The target is a DUF4440 domain-containing protein from an unclassified Methanosphaera, possibly just one domain of it: MGDTIKLKFDDNFEGEEKEVLNKLICLTRSICKKDIKNMSKLLHHKFILVRGSGRKELKQEFLRDIRKDVLHYVEATIKNPKINVDGDHATIDVKIYIKTRLSGAQVIWDLKSHFILKKKEEEGWLFREWDTT

The starting design is a 79-residue minibinder: ERATESERLAAFEDLIVHAAKVERVARANPRAIIRIAESSPAKRRIFRRHARGFEGRDDEDARELKALARRFSEEERRQ

Predicted starting complex, target first:
């Protein structure tokens, strides 16, 4: 089975932390599969991606970049997530290794990542920010 | 739908900035970065803009990228 997501951590998460972790796995898998509809359901309408250069992308710009293969995400490894949940606010600090294709070359990114999530009554946990600086 | 040149340049700049920041660029193949940087004047300029980020590193990947930066500088002095 060619799973695009690899998990490199001991999964001892429970309750809301486990729910938040599951959302990260779902988002990462959706990105690799270019599942734009599912990505959109996981992202808060005010979602911001902050790239390594400091450049910010809004939700629709990020979705468009994935759809257009600006940076094609082939597979990802989620490593050592640290999750904090406080009411309707959560953070994840994690290293994500992403194999990508850019301009015909395969490049692996080591993304020190900080995620912010907000919990919405109907939608559950949604990603509000992904900072890779 | 097809990515624009501007979008590809921005992605390349993110790559170079990221590669300069981490003590260990995860498996970023320096040959891939070199090939991309050499593929157009715009990408060459982006690489040169951030090349100083490699100066404090001594790992094998950084060594090759610093060598590229020196070569681009030498070529620019000649025209």
């Amino acid at each position: 089975m060619g799973d695009t997501i690899k998990l490199k951590f001991d999964d001892n998460f429970e309750g809301e932390e486990k729910e938040v972790l599951n959302k990260l796995i779902c988002l990462t898998r959706s990105i690799c599969k270019k599942d734009i509809k599912n990505m959109s359901k996981l992202l808060h309408h005010k979602f911001i991606l902050v790239r390594g250069s400091g450049r910010k992308e809004l939700k629709q710009e990020f979705l468009r970049d994935i759809r257009k293969d600006v940076l094609h995400y082939v597979e990802a490894t989620i490593k050592n997530p640290k999750i904090n949940v406080d009411g309707d606010h959560a953070t994840i600090d994690v290293k994500i290794y992403i194999k990508t294709r850019l301009s015909g070359a395969q490049v692996i990114w080591d993304l020190k990542s900080h995620f912010i999530l907000k919990k919405k009554e109907e939608e559950g946990w949604l990603f509000r920010e992904w900072d890779t600086t | 739908e097809r990515a624009t040149e501007s979008e590809r340049l921005a992605a390349f700049e993110d790559l170079i900035v990221h590669a300069a920041k981490v003590e260990r660029v995860a498996r970023a193949n320096p040959r891939a970065i070199i090939r991309i940087a050499e593929s157009s004047p715009a990408k060459r300029r982006i690489f040169r803009r951030h090349a100083r980020g490699f100066e404090g590193r001594d790992d094998e990947d950084a060594r090759e990228l610093k060598a590229l930066a020196r070569r681009f500088s030498e070529e620019e002095r000649r025209q």

The site runs across the target's strands, taking in Arg51, Arg55 and the stretch from Leu102 to Leu111, and reaches a helix carrying Arg64, Arg67 and Lys68. The binder meets it mainly with its N-terminal loop and first two helices. All structures and binding effects here are a model's plausible estimates, and none is measured. Mutations are always in the binder, and each design is made from and compared with the best so far, called the parent.

Q: What does Ala3Pro do?

A: It outperforms the starting design in silico and becomes the parent. Both side chains rest against the target's Val70, so the contacts don't explain the gain. Proline may stiffen this N-terminal loop in a useful shape.

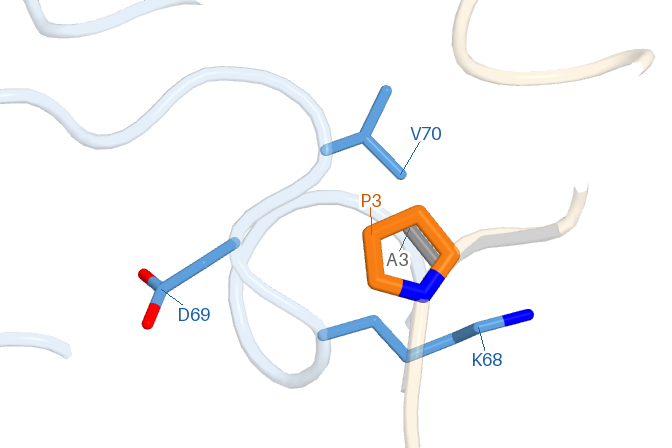
Ala3Pro beside target Lys68 and Val70, with the old side chain gray, the new one orange and target residues blue. The close-ups each come from a single predicted structure, whose polar contacts are dashed; the text follows the consensus of the predictions, so the two can differ.

Q: How does Glu1Leu/Asp14Glu fare?

A: Predicted affinity is much lower, and the model cannot place the binder reliably. Leucine gives up Glu1's salt bridge to the target's Arg67. Glutamate keeps the charge that pairs Asp14, in the first helix, with the target's Arg51 and Arg55, but is longer. Either change could be responsible.

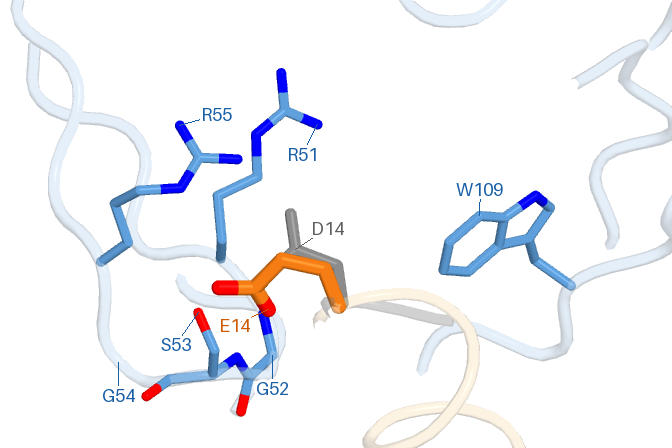
Asp14Glu overlaid on the parent's pose, near target Arg51, Ser53, Arg55 and Trp109.

Q: What about Glu1Gln/Ala10Met/Asn29Asp?

A: This design underperforms in silico, with an uncertain binding position. Glutamine removes the charge facing the target's Arg67, and methionine adds bulk near its Arg55. In the binder's second helix, Asn29 hydrogen-bonds to the backbone of target Ile108, and aspartate lacks its ability to act as a donor.

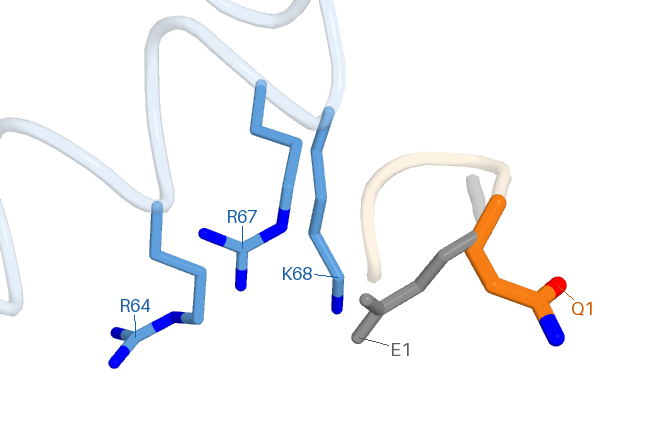
Glu1Gln near target Arg64, Arg67 and Lys68.

Q: How does Glu1Ile/Asp14Leu/Arg24Leu compare?

A: It is predicted to be very harmful, and no dependable pose emerges. The binder's Arg24 only grazes the target's Asp110, so the likelier cost is replacing two acids with hydrophobic side chains that cannot pair with the target's arginines.

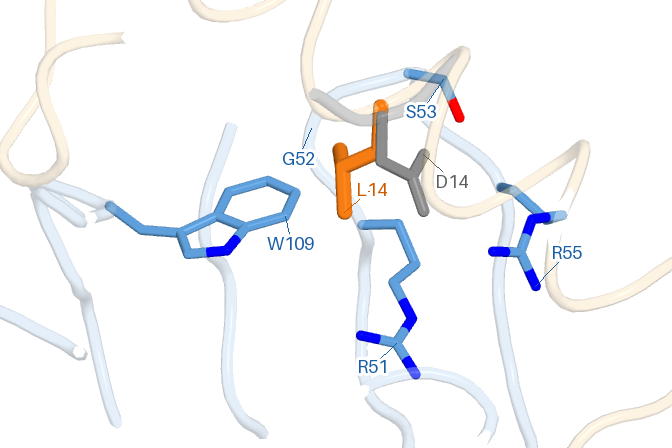
Asp14Leu overlaid on the parent's pose, near target Arg51, Ser53, Arg55 and Trp109.

Q: What happens with Pro3Gln/Asn29Ala/Lys43Ile?

A: Predicted affinity drops. Gln3 loses proline's packing against the target's Val70, and Ala29 loses both the contact with its Val107 and the hydrogen bond to its Ile108. Lys43, in the third helix, had little contact to lose. The binder's Glu1 also gives up its salt bridge to target Arg67, and new packing by Ala11 on target Leu102 apparently cannot compensate.

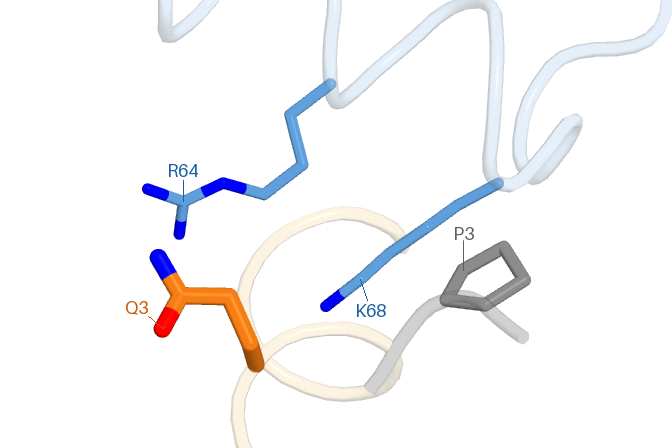
Pro3Gln near target Arg64 and Lys68, with the parent overlaid on the new pose.

Q: What is the effect of Val22Asn/Val25Ile?

A: The pair outperforms the parent by a wide margin in silico and is carried forward. Neither valine, in the loop after the first helix, holds a steady contact with the target. Ile25 now lies against the target's Trp109, Asp110 and Leu111, while Asn22 brushes the last two. The binder's Arg35 gains a hydrogen bond to the backbone of target Gly104, although Asp14 loses its salt bridge to target Arg51. Isoleucine's extra reach is an appealing explanation, but neither mutation is tested alone.

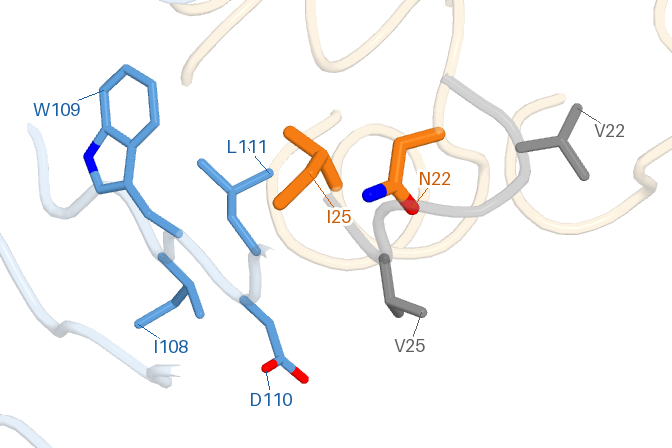
Val22Asn/Val25Ile near target Trp109, Asp110 and Leu111, with the parent overlaid on the new pose.

Q: What does Glu1Asp change?

A: It is predicted to be harmless but no improvement, so the parent stays. The shorter acid keeps the salt bridge to the target's Arg67 and loses the one to its Lys68, whose backbone now hydrogen-bonds with the binder's Arg2. Charge may matter more than length here.

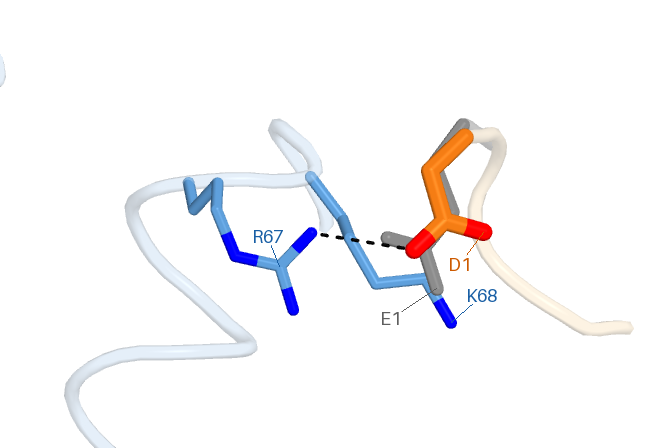
Glu1Asp beside target Arg67 and Lys68.

Q: How does Ala10Pro/Leu15Phe do?

A: It underperforms badly in silico. Within the first helix, Pro10 touches the target's Arg55 just as alanine does, and Phe15 adds target Leu102 to leucine's contacts with Val107 and Trp109. Those contacts don't explain the loss. The larger ring may shift the helix, since the binder's Glu7 leaves target Val70 and its Asp14 loses a hydrogen bond to the backbone of target Ser53.

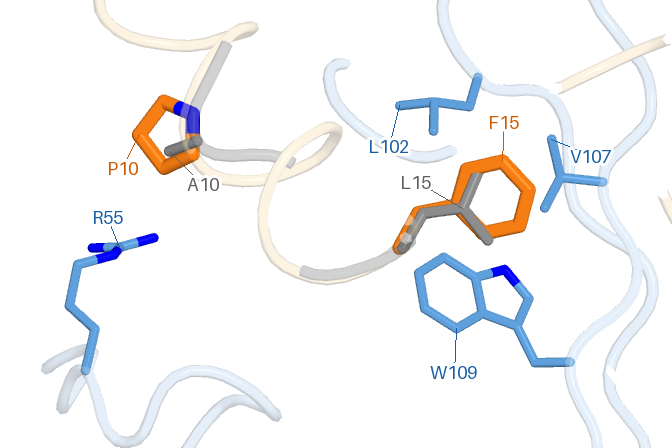
Ala10Pro/Leu15Phe near target Arg55, Leu102, Val107 and Trp109.

Q: And Arg2Trp/Glu7Lys/Arg8Ser?

A: Predicted affinity is lower. Glu7, in the first helix, forms salt bridges with the target's Arg64 and Lys68. Lysine pairs with the target's Glu57 and Asp65 instead, but comes close to the like charge of its Arg55. Ser8 gains a hydrogen bond to target Ser103, Trp2 makes little contact, and Pro3 leaves target Val70. The new pairings seem a poor trade.

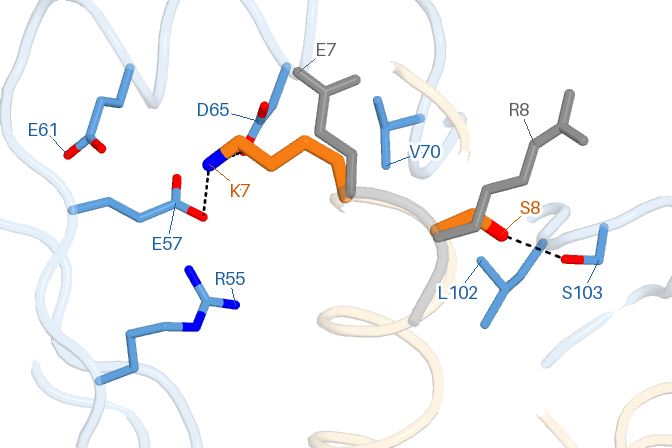
Glu7Lys/Arg8Ser near target Arg55, Glu57, Asp65, Val70 and Ser103.

Q: What comes of Glu1Leu/Glu13Lys/Arg35Gly?

A: The combination is predicted to be very harmful, leaving the binder's placement unresolved. Leu1 cannot form salt bridges with the target's Arg67 and Lys68, and Gly35 drops the side chain that hydrogen-bonds to the backbone of its Gly104. Glu13 has no steady contact, but lysine there adds positive charge near an already basic surface.

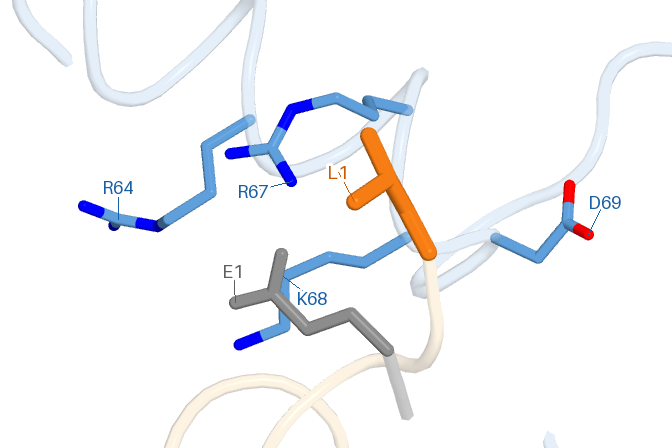
Glu1Leu overlaid on the parent's pose, near target Arg64, Arg67 and Lys68.

Q: How does His18Tyr/Asn22Met fare?

A: Predicted affinity falls steeply, and there is no trustworthy pose. His18, in the first helix, sits against the target's Gly52, Trp109 and Leu111, with Asn22 nearby at the edge of the site. Both side chains grow, so crowding is possible, but this design cannot separate their effects.

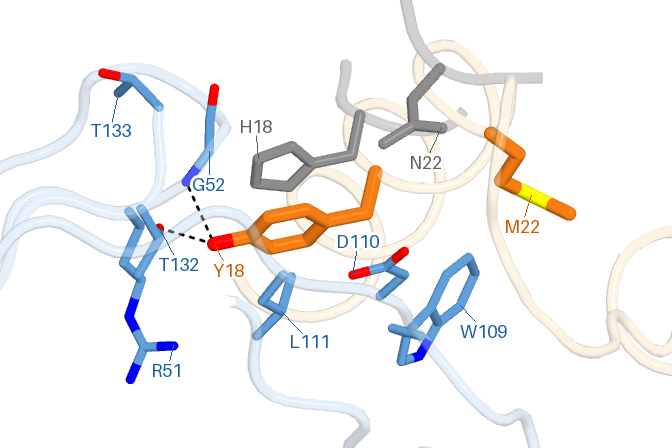
His18Tyr/Asn22Met near target Gly52, Trp109, Asp110 and Leu111.

Q: What about Arg2Trp/Asp14Tyr/Asn29Ile?

A: It greatly underperforms the parent in silico, with no convincing placement. Tyrosine puts a bulky neutral ring where Asp14 pairs with the target's Arg55 and hydrogen-bonds to its Ser53. Isoleucine cannot supply Asn29's hydrogen bond to target Ile108. These losses probably matter more than that of Arg2, which hardly meets the target.

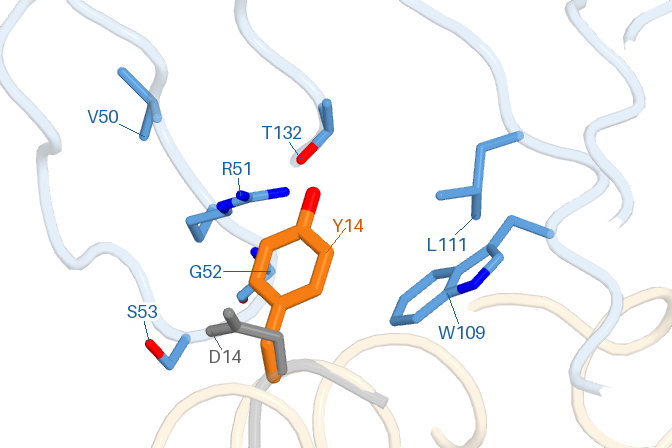
Asp14Tyr overlaid on the parent's pose, near target Arg51, Ser53 and Trp109.

Q: What does Asn22Tyr do by itself?

A: This single mutation is predicted to be very harmful, and the pose becomes unreliable. Asn22 only skims the target's Asp110 and Leu111, so little direct contact is at stake. The loop may need asparagine's shape, or there may be no room for a large side chain, which would also fit the result with Met22.

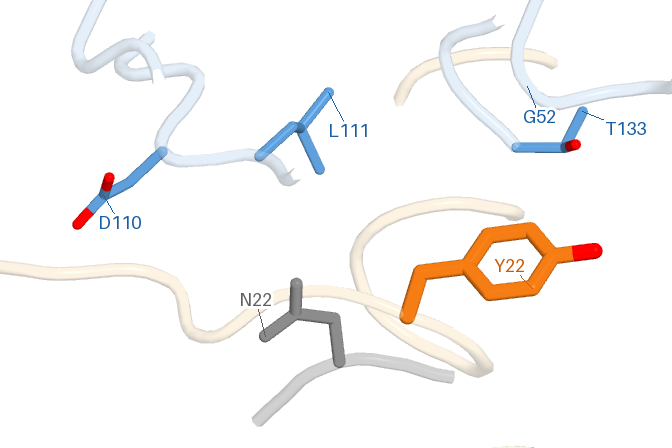
Asn22Tyr overlaid on the parent's pose, near target Asp110, Leu111 and Thr133.

Q: How does Arg2Ala/Asp14Glu/Leu15Met compare?

A: Predicted affinity is lower. Glu14 retains aspartate's contacts and adds a hydrogen bond to the backbone of target Gly52, Met15 additionally reaches target Leu102, and position 2 remains peripheral. However, the binder's Ile25 comes off target Trp109 and Leu111. The longer side chains may gain locally while unseating that loop.

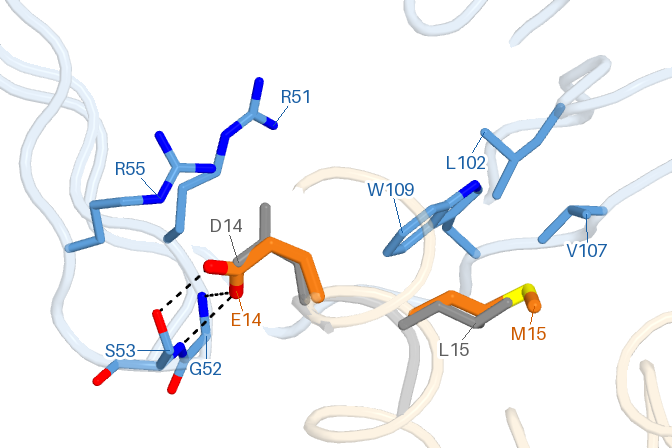
Asp14Glu/Leu15Met near target Arg51, Ser53, Arg55, Leu102, Val107 and Trp109.

Q: What happens with Ala10Pro/His18Tyr/Ala26Ser?

A: This design outperforms the parent in silico and replaces it. Tyr18 keeps histidine's packing on the target's Trp109 and Leu111 and adds a hydrogen bond to the backbone of its Asp110. Ser26 reaches target Ile108, where alanine has no steady contact, and position 10 moves from target Arg55 to Arg51. The binder's Asp14 also regains its salt bridge to that arginine.

No single mutation can take the credit. Still, Pro10 and Tyr18 both appear in earlier losing designs, which points suspicion at their partners there, Phe15 and Met22.

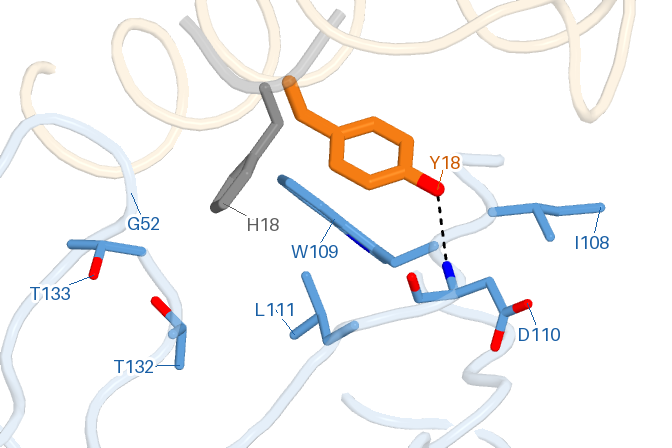
His18Tyr near target Trp109, Asp110 and Leu111.

Q: What is the effect of Glu1Gln/Asn29Glu?

A: Predicted affinity is far lower, and the model finds no clear way to seat the binder. Gln1 loses the charge that pairs with the target's Arg67 and Lys68. Glu29 is longer than asparagine and cannot donate a hydrogen bond, which may break the link to the backbone of target Ile108.

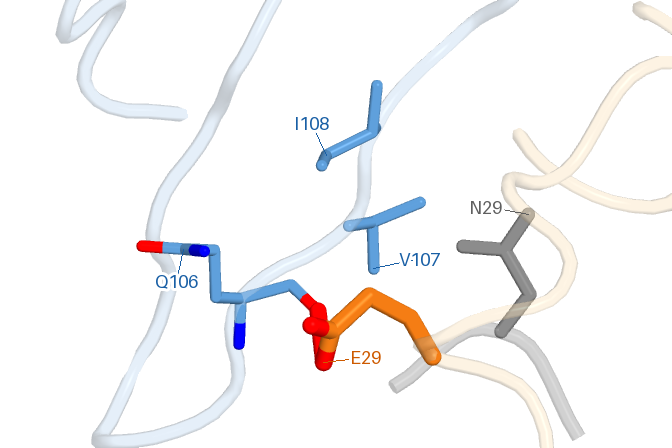
Asn29Glu beside target Gln106, Val107 and Ile108.

Q: What does Asp59Glu do?

A: It is predicted to be harmful. Neither acid at this loop position makes steady contact with the target, so no direct interaction explains it. Elsewhere, the binder gains some hydrogen bonds, but its Ile25 leaves target Tyr97 and Ile108, hinting at an indirect shift.

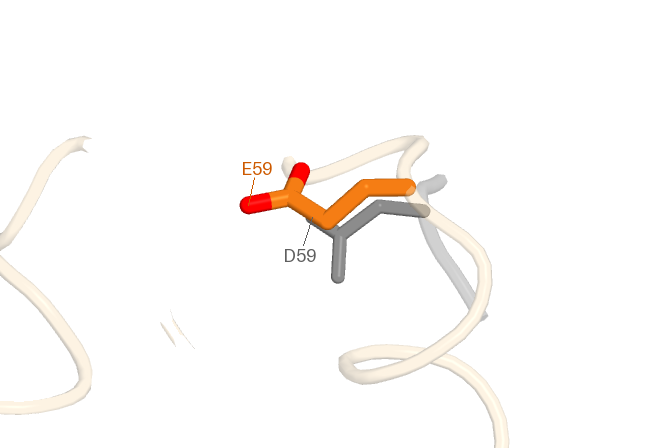
Asp59Glu, with no target residue close enough to draw.

Q: How does Glu1Asp/Glu55Asp/Glu64Gln do?

A: It underperforms severely in silico. The binder's positions 55 and 64, in its third and fourth helices, have no steady target contact before or after. Yet Asp1 disengages, Pro3 leaves target Lys68 and Val70, and Glu7 loses its salt bridge to that lysine. Since Glu1Asp alone is neutral in an earlier parent, the distant mutations or the changed background may be responsible.

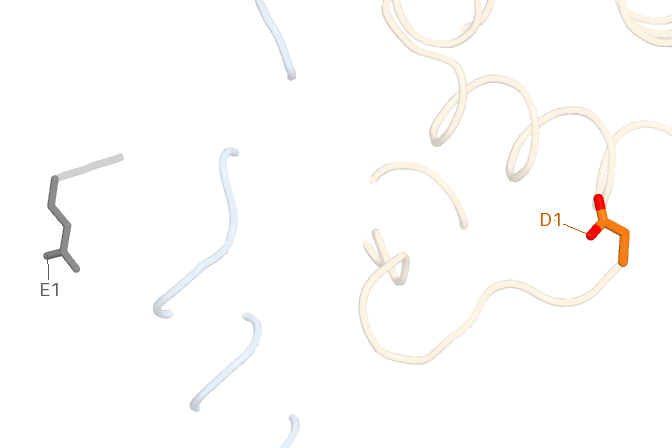
Glu1Asp with the parent overlaid on the new pose and no target residue close enough to draw.

The best design overall carries Ala3Pro/Ala10Pro/His18Tyr/Val22Asn/Val25Ile/Ala26Ser. It far outperforms the starting design in silico, and its interface is predicted with confidence.

Its sequence is: ERPTESERLPAFEDLIVYAAKNERISRANPRAIIRIAESSPAKRRIFRRHARGFEGRDDEDARELKALARRFSEEERRQ

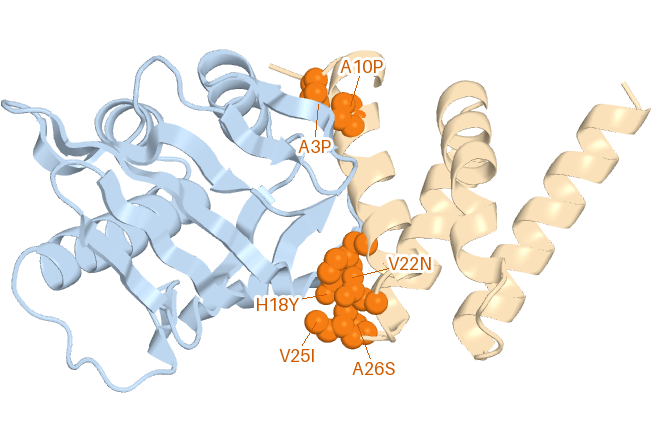
The final complex, with the target pale blue, the binder pale orange and side chains that differ from the start as orange spheres.

So what does this target want? The predictions favor acids facing its basic surface: the binder's Glu1 and Glu7 toward target Arg64, Arg67 and Lys68, and its Glu13 and Asp14 toward target Arg55 and Arg51. They also favor well-fitted packing, with the binder's Pro3 on target Val70, Leu15 on target Leu102, Val107 and Trp109, Tyr18 on target Trp109 and Leu111, and Ile25 on target Tyr97 and Ile108. Hydrogen bonds from the binder's Tyr18, Asn29 and Arg35 to the target's backbone complete the interface.

The predictions disfavor a large side chain at binder position 22. They also argue against losing the negative charge at 1, 7 or 14, enlarging Leu15 or replacing Asn29, though that evidence comes from combined mutations. Even conservative changes away from the interface deserve caution.